Side-Chain Preferences of a Minibinder at a Tryptophan Site on a STAS Domain Protein

A tryptophan on a target helix is the most distinctive feature of this site, which also includes a glutamate one turn away and a group of arginines on a second helix. The target is a STAS domain-containing protein from Nocardiopsaceae, and the binder is a helical miniprotein of 80 residues. All structures and outcomes here are computed, with a model's score standing in for experiment.

Target sequence: MKQPTQIVAKVDYIGRGAVVTVPQSIEPWHTRCLREQLLWLLNERIEHLVIDFTPTLSCSSEMREVLERVHTRTQARGIGLSLVLSAESPAAKALEQTGLPRLLRTYADRAEAEGRLQESAAPPESAGSAVPTPRGGGPVARAS

Starting binder sequence: SRFVDRYVDLIISSIRQGSQAIFFYLSKAWGFSPDTIRESIERLEEELRTSRFSDEERRNVRNAINNLRDLRAEKLAAQQ

The predicted pose of the binder on its target:
Amino acid sequence: MKQPTQIVAKVDYIGRGAVVTVPQSIEPWHTRCLREQLLWLLNERIEHLVIDFTPTLSCSSEMREVLERVHTRTQARGIGLSLVLSAESPAAKALEQTGLPRLLRTYADRAEAEGRLQESAAPPESAGSAVPTPRGGGPVARAS
Amino acid sequence: SRFVDRYVDLIISSIRQGSQAIFFYLSKAWGFSPDTIRESIERLEEELRTSRFSDEERRNVRNAINNLRDLRAEKLAAQQ
């Protein structure tokens, strides 16, 4: 079995979310590995997942099934799911037929998605005095 | 089983090395029977009890177990 030069997508943690950058070319076996990585991330303490297709030139047919499964899991766990898709990209054309871009918050620009994650990390001013104790626990390996 | 023992060894080895190959090995379980997945989970749980792991490694073994549990649940639901 051919071992890829990049088995995993790049993950950046921003605020209480994670941004996963889908690589330029996705073969079917890459897609299966990506599925496991995405499901793995949903077992972590994140509140939002952004899947960024900005660099992606092609997607296998399996990507639709992966996104549907991830979407179902995010719904079950109360995790937000958003996409970064340029309207002109080949990935947008491939995914449009799935209906998922219409169901999900979709950003044309990664910077917009990142800005939104930074905003959601800030505690609401009106709730500051009633906020429960800070989350316990030591540092988590969130940086790549 | 001998197959499960080797599969679990590959998972544990990947976790100890910090290797991205963990996702490749997890993806292989989509071809396993629910019983093989169950046995794999049980062996990983035994490893958590009997072997030494760092805090990060322990989290990663638990996360692998969670991926496998979710997969087994999906396979069992599909048989209904």

In the starting model, binder helices 2 and 4 flank the tryptophan, target W40. Helix 2 also reaches target V8, C33 and E36, while helix 4 runs past target N43 toward R69, R73 and R77. Every edit is in the binder, and each mutant is compared with the parent sequence, meaning the best design up to that point.

1. The first mutant is F24→L + N60→K + D70→Q. F24 on helix 2 touches target M1 and C33; on helix 4, N60 rests against target W40 and D70 forms salt bridges with target R73 and R77. The mutant is predicted to bind far worse. L24 meets target W29 and C33, K60 stays on W40, and Q70 offers only a hydrogen bond to R73. The binder also shifts, loosening the hold of its N63 and N67 on W40. Removing a negative charge beside the arginines is a plausible cause, although the edits cannot be separated.

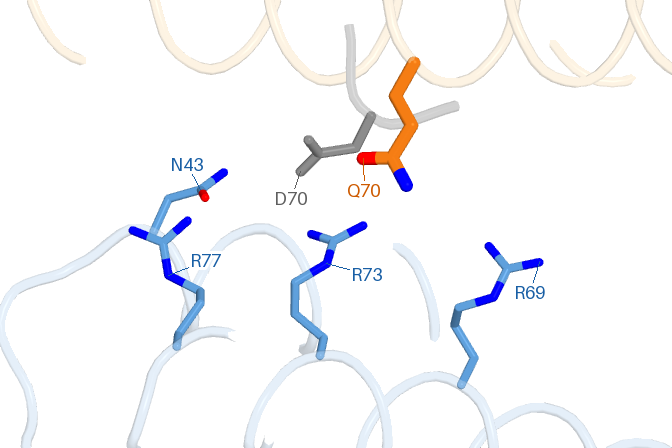
D70→Q near target N43, R69, R73 and R77, with the old side chain in gray, the new one in orange and target residues in blue. Each close-up shows one of several predicted models, with close polar atoms joined by dashes; the text goes by what most predictions agree on, which may be fewer bonds.

2. The edit I22→L changes a helix 2 residue that lies against target W40. The result is inferior by the score. Leucine still touches W40, so the contacts alone do not explain the loss. Isoleucine branches closer to the backbone, and that shape may fit the indole ring more closely.

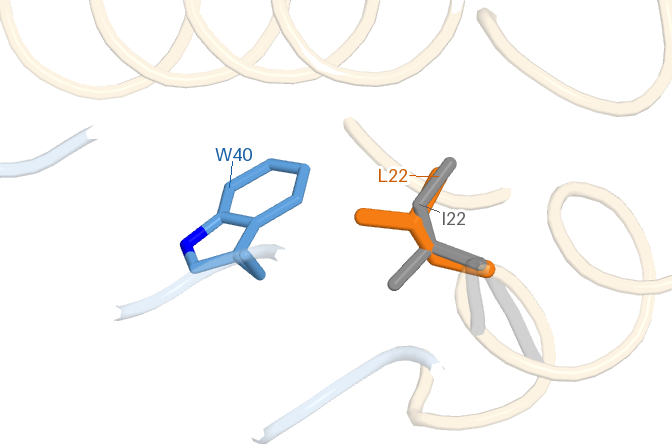
I22→L beside target W40, with the old binder superimposed on the new pose.

3. In I22→F + N60→R + D70→E, two neighbours of target W40 grow larger, and the aspartate paired with target R73 and R77 gains a methylene group. Predicted binding is much worse, and the model finds no reliable placement for the binder. Crowding around the tryptophan or a misplaced carboxylate could be responsible, but there is no trustworthy structure to decide between them.

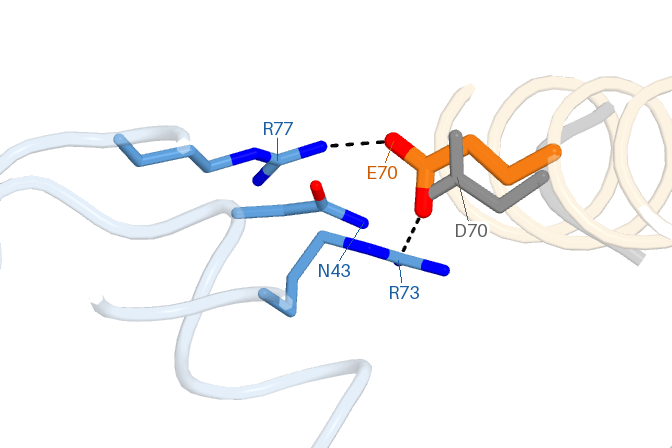
D70→E with target N43, R73 and R77.

4. The combination A21→L + R59→K + N66→Y alters the rim of the interface. A21 on helix 2 and R59 on helix 4 have no consistent partner, and N66 only grazes target N43. This mutant is predicted to bind better and becomes the parent sequence. L21 reaches target I7, Y66 lies against N43, and K59 remains free. Binder D70 adds a salt bridge to target R69, while binder N63 loses its hydrogen bond to the W40 backbone. Extra packing at the rim may account for the gain, though no single edit can be credited.

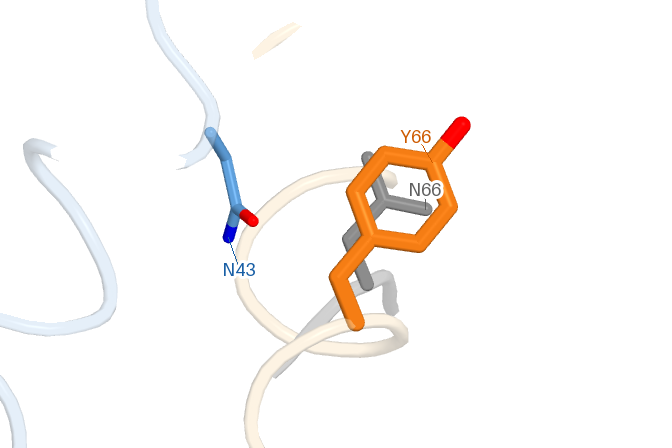
N66→Y beside target N43.

5. The pair F23→L + Y66→F changes two aromatic residues. F23 on helix 2 spans target V8, E36, Q37 and W40, and Y66 touches target N43. By the score, the mutant is far inferior. F66 keeps the N43 contact, but L23 retains only E36 and Q37, and binder D70 no longer lies against target R73. Leucine appears too small to bridge V8 and W40, which makes position 23 the likelier source of the loss, although the missing tyrosine hydroxyl may contribute.

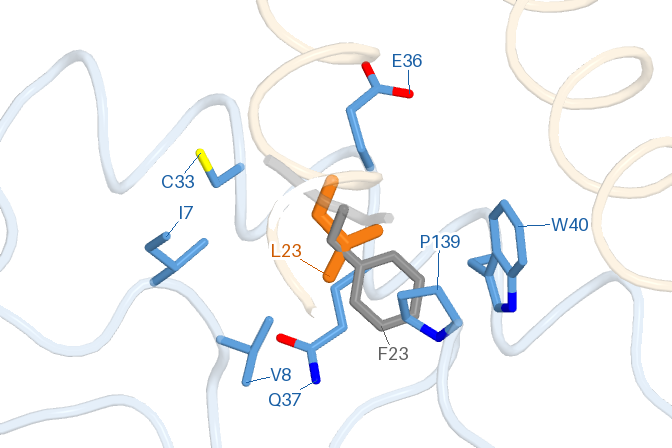
F23→L among target I7, V8, C33, E36, Q37 and W40.

6. The next mutant is Q17→N + Q20→S + N67→Y. Q17 on helix 1 has no regular contact, and Q20 on helix 2 touches target V8. N67 on helix 4 sits against target W40 and hydrogen-bonds to target N43 and to both the side chain and backbone of E36. The mutant is predicted to bind much worse. S20 still meets V8, and Y67 hydrogen-bonds to E36 and contacts L39 but leaves N43 and W40. The binder shifts, with its S27 and W30 gaining contact with E36 while its L21 and Y66 lose their partners. The long phenol may displace the helices, but the shortened residue 20 is also a candidate.

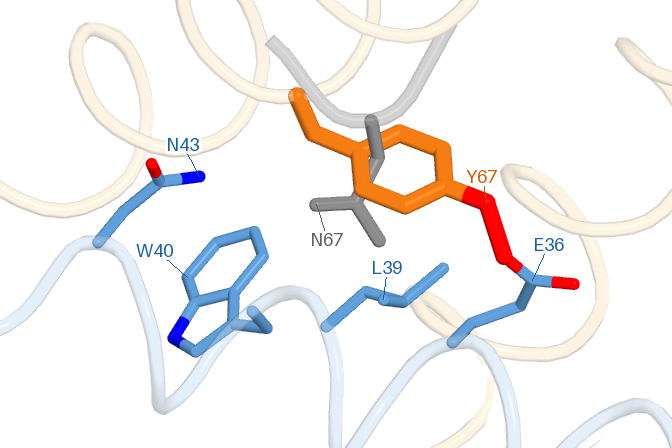
N67→Y with target E36, L39, W40 and N43.

7. The single edit N67→H replaces the same asparagine, which links target E36, W40 and N43. It is superior by the score and is carried forward. H67 hydrogen-bonds to E36 and rests against both E36 and L39. Binder S27 and W30 also settle against E36, and binder D70 takes up a hydrogen bond to N43, although its salt bridge to R69 and minor contacts with target I7 and C33 disappear. A compact ring that is both polar and able to cover a leucine seems well suited here. Tyrosine made similar contacts in the previous mutant, so the contacts alone do not account for the gain.

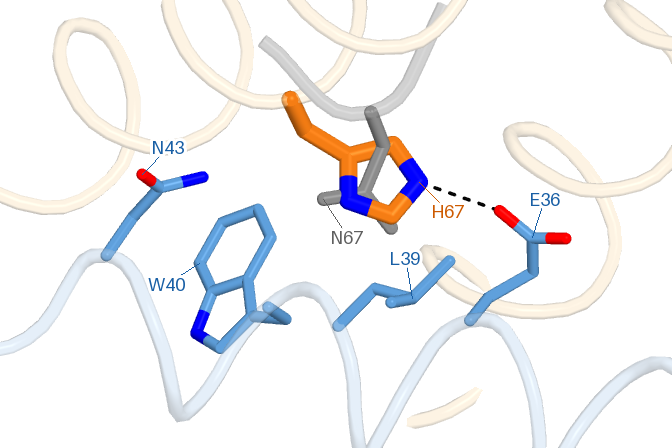
N67→H with target E36, L39, W40 and N43.

8. The edits N63→I + Y66→N lie a turn apart on helix 4, the second restoring the starting residue. In the parent sequence, N63 hydrogen-bonds to the backbone of target W40 and touches W40 and N43, while Y66 also touches N43. The mutant is predicted to bind better, and it becomes the new parent sequence. In a shifted pose, I63 lies against W40 and target E44, and N66 maintains contact with N43. Nonpolar cover for the tryptophan may be worth more than the lost hydrogen bond, though neither edit is tested alone. The tyrosine at 66 is dispensable in this setting.

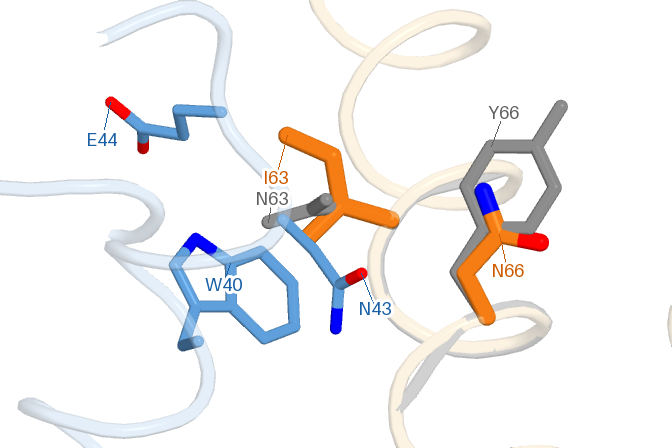
N63→I + Y66→N near target W40, N43 and E44, with the old binder superimposed on the new pose.

9. With S19→R + I22→R, arginines replace a loop serine that has no stable contact and the isoleucine beside target W40. The score ranks this mutant far inferior, and no dependable complex emerges. Arginine can stack on tryptophan, but its length and charge probably suit position 22 poorly, consistent with the earlier cost of even a leucine there. The effect of R19 is unresolved.

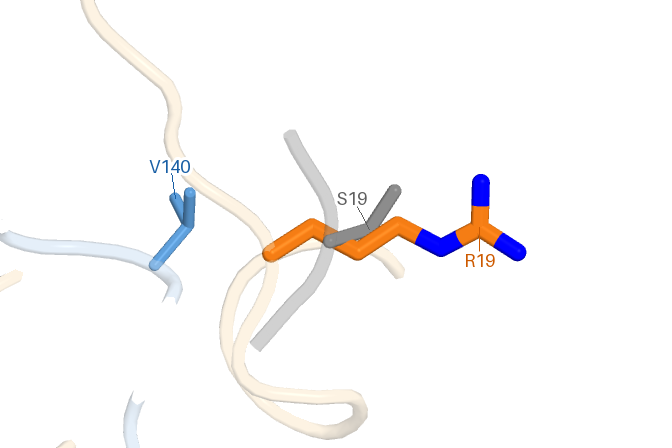
S19→R near target V140, with the mutant superimposed on the parent's pose.

10. The mutant Q20→L + E56→Q changes a glutamine that now touches target I7 and V8, together with a helix 4 glutamate that has no steady partner. It is expected to bind far worse, and its position on the target is uncertain. Leucine might seem a natural match for two aliphatic residues, so the parent's contacts offer no clear explanation. The polar end of Q20 may matter, or the charge of E56 may act indirectly.

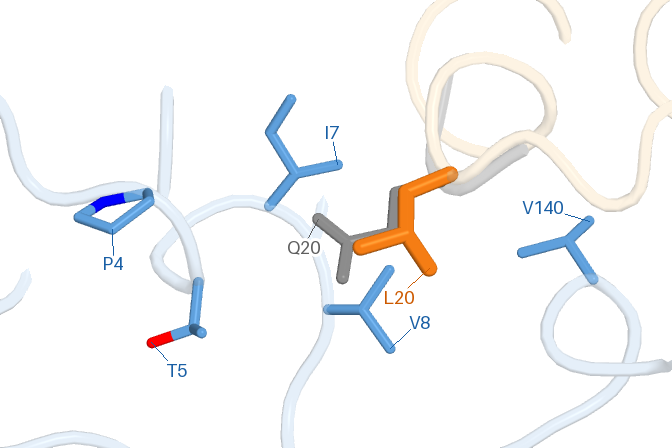
Q20→L near target P4, T5, I7, V8 and V140, with the mutant superimposed on the parent's pose.

11. Three regions change in S19→D + S27→T + E74→I. Loop residue S19 lacks a regular contact, S27 on helix 2 lies against target E36, and E74 on helix 4 forms salt bridges with target R69 and R73. The mutant is greatly inferior by the score, with no convincing docked arrangement. Isoleucine cannot pair with the arginines, and the added methyl of threonine may crowd E36. Either could contribute, as could the new charge in the loop.

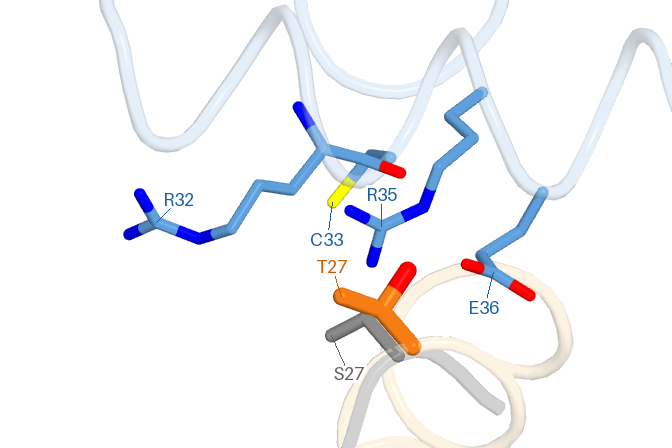
S27→T with target R32, C33, R35 and E36, with the mutant superimposed on the parent's pose.

12. In L21→A + K59→A + E74→D, the old residues are a leucine that only brushes target I7, a lysine with no lasting contact, and the glutamate paired with target R69 and R73. Predicted binding is essentially unchanged, and the parent sequence is retained. D74 preserves both salt bridges, neither alanine engages the target, and binder Q20 loses contact with I7. This suggests that charge matters more than length at 74, and that the side chains at 21 and 59 contribute little at this stage.

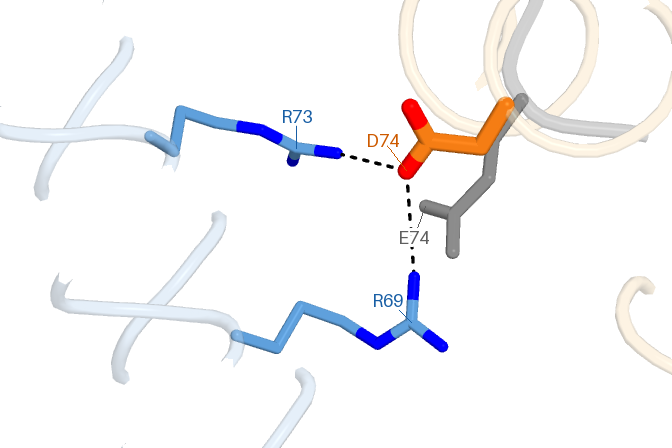
E74→D with target R69 and R73.

13. The edit E74→P acts alone on the glutamate that bridges target R69 and R73. The mutant is predicted to bind far worse. P74 makes no consistent contact, and the binder shifts, separating its Q20 from target I7, its S27 from E36 and its D70 from N43. Proline both removes the charge and tends to disrupt a helix, so the loss probably reflects more than the missing salt bridges.

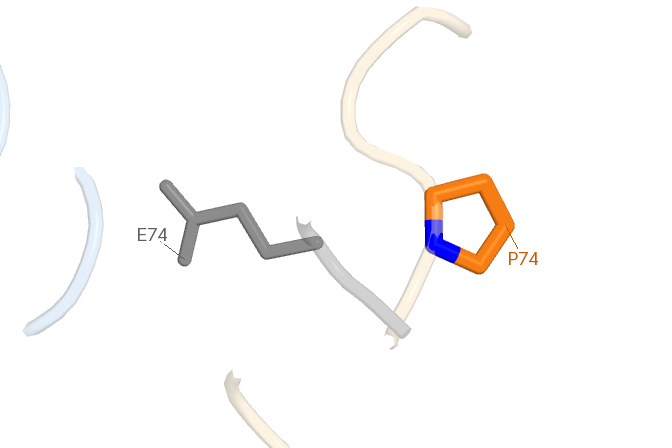
E74→P, with the old binder superimposed on the new pose and no target residue near enough to be drawn.

14. The edit H67→Q replaces the histidine that hydrogen-bonds to target E36 and covers L39. By the score it is far inferior. The binder adopts a different pose, in which Q67 has no steady partner. Asparagine supported the original pose, so an amide is acceptable here in principle. The longer, more flexible glutamine may fail to hold its polar group against E36.

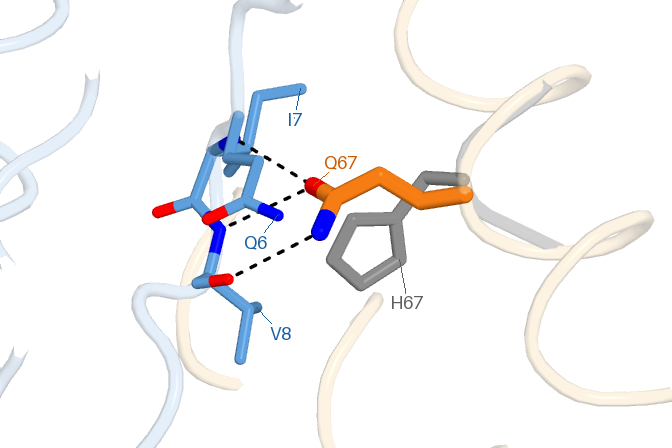
H67→Q with target Q6, I7 and V8, with the old binder superimposed on the new pose.

15. The mutant Q20→S + S27→D + H67→Y changes the residue touching target I7 and V8 and two neighbours of target E36, of which H67 also meets L39. Predicted binding is much worse. S20 keeps only V8, while Y67 makes the same kinds of contact as histidine. D27 forms salt bridges with target R32 and R35 but brings its negative charge close to E36, and repulsion there may outweigh the new pairs. Binder F24 also loses target C33, and binder D70 its hydrogen bond to N43. However, S20 and Y67 occur together in an earlier, much inferior mutant, so D27 cannot be singled out.

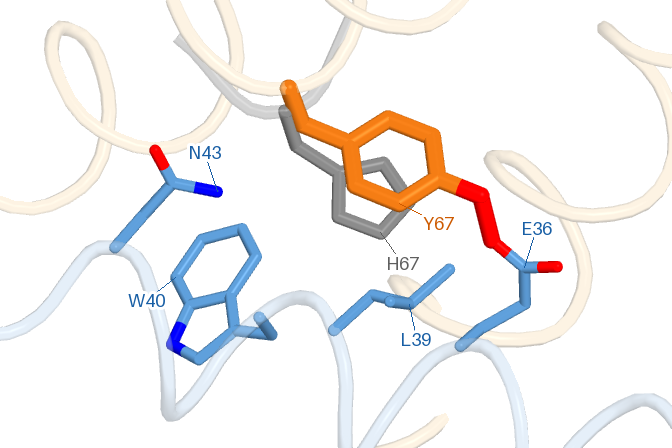
H67→Y with target E36, L39, W40 and N43.

16. The edit D70→E lengthens an aspartate that hydrogen-bonds to target N43 and forms salt bridges with R73 and R77. The mutant is far inferior by the score. E70 still touches R73 but makes none of those polar interactions, and binder Q20 loses target I7. Since the charge is unchanged, the placement of the carboxylate appears decisive. This edit may also have contributed to the loss in mutant 3.

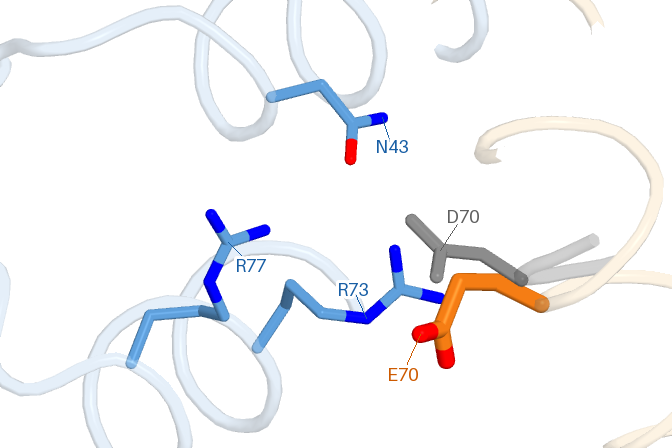
D70→E with target N43, R73 and R77.

The best design overall is mutant 8, which differs from the start by A21→L + R59→K + N63→I + N67→H. It is predicted to bind far better than the starting design, and its interface is modelled with confidence.

Final binder sequence: SRFVDRYVDLIISSIRQGSQLIFFYLSKAWGFSPDTIRESIERLEEELRTSRFSDEERKNVRIAINHLRDLRAEKLAAQQ

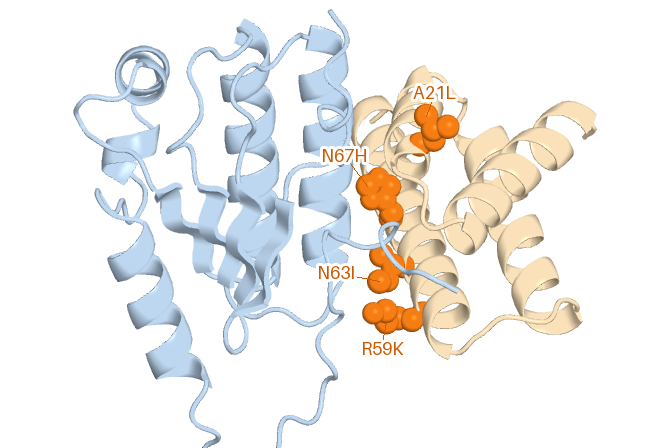
The whole final complex, with the target in pale blue, the binder in pale orange and the side chains that differ from the start as orange spheres.

The predictions favor a binder that surrounds target W40 with closely fitting, mostly nonpolar side chains. These are isoleucine at 22, a phenylalanine at 23 that also reaches target V8, and isoleucine at 63, supported by binder L26, N60 and A64. Of these preferences, only isoleucine over leucine at 22 rests on a single edit. At target E36, the models favor hydrogen bonds from histidine at 67 and tryptophan at 30, with a small, neutral serine at 27. The target arginines are best met by two acids: specifically aspartate at 70, and either glutamate or aspartate at 74. Glutamine at 20 is worth keeping, although it is only ever changed alongside other residues, whereas positions 21 and 59 appear tolerant.

The predictions argue most directly against leucine at 22, glutamine at 67, glutamate at 70 and proline at 74. With less certainty, they also disfavor bulky or charged residues at 22, a smaller side chain at 23, an acid next to target E36, and removal of either negative charge facing the arginines.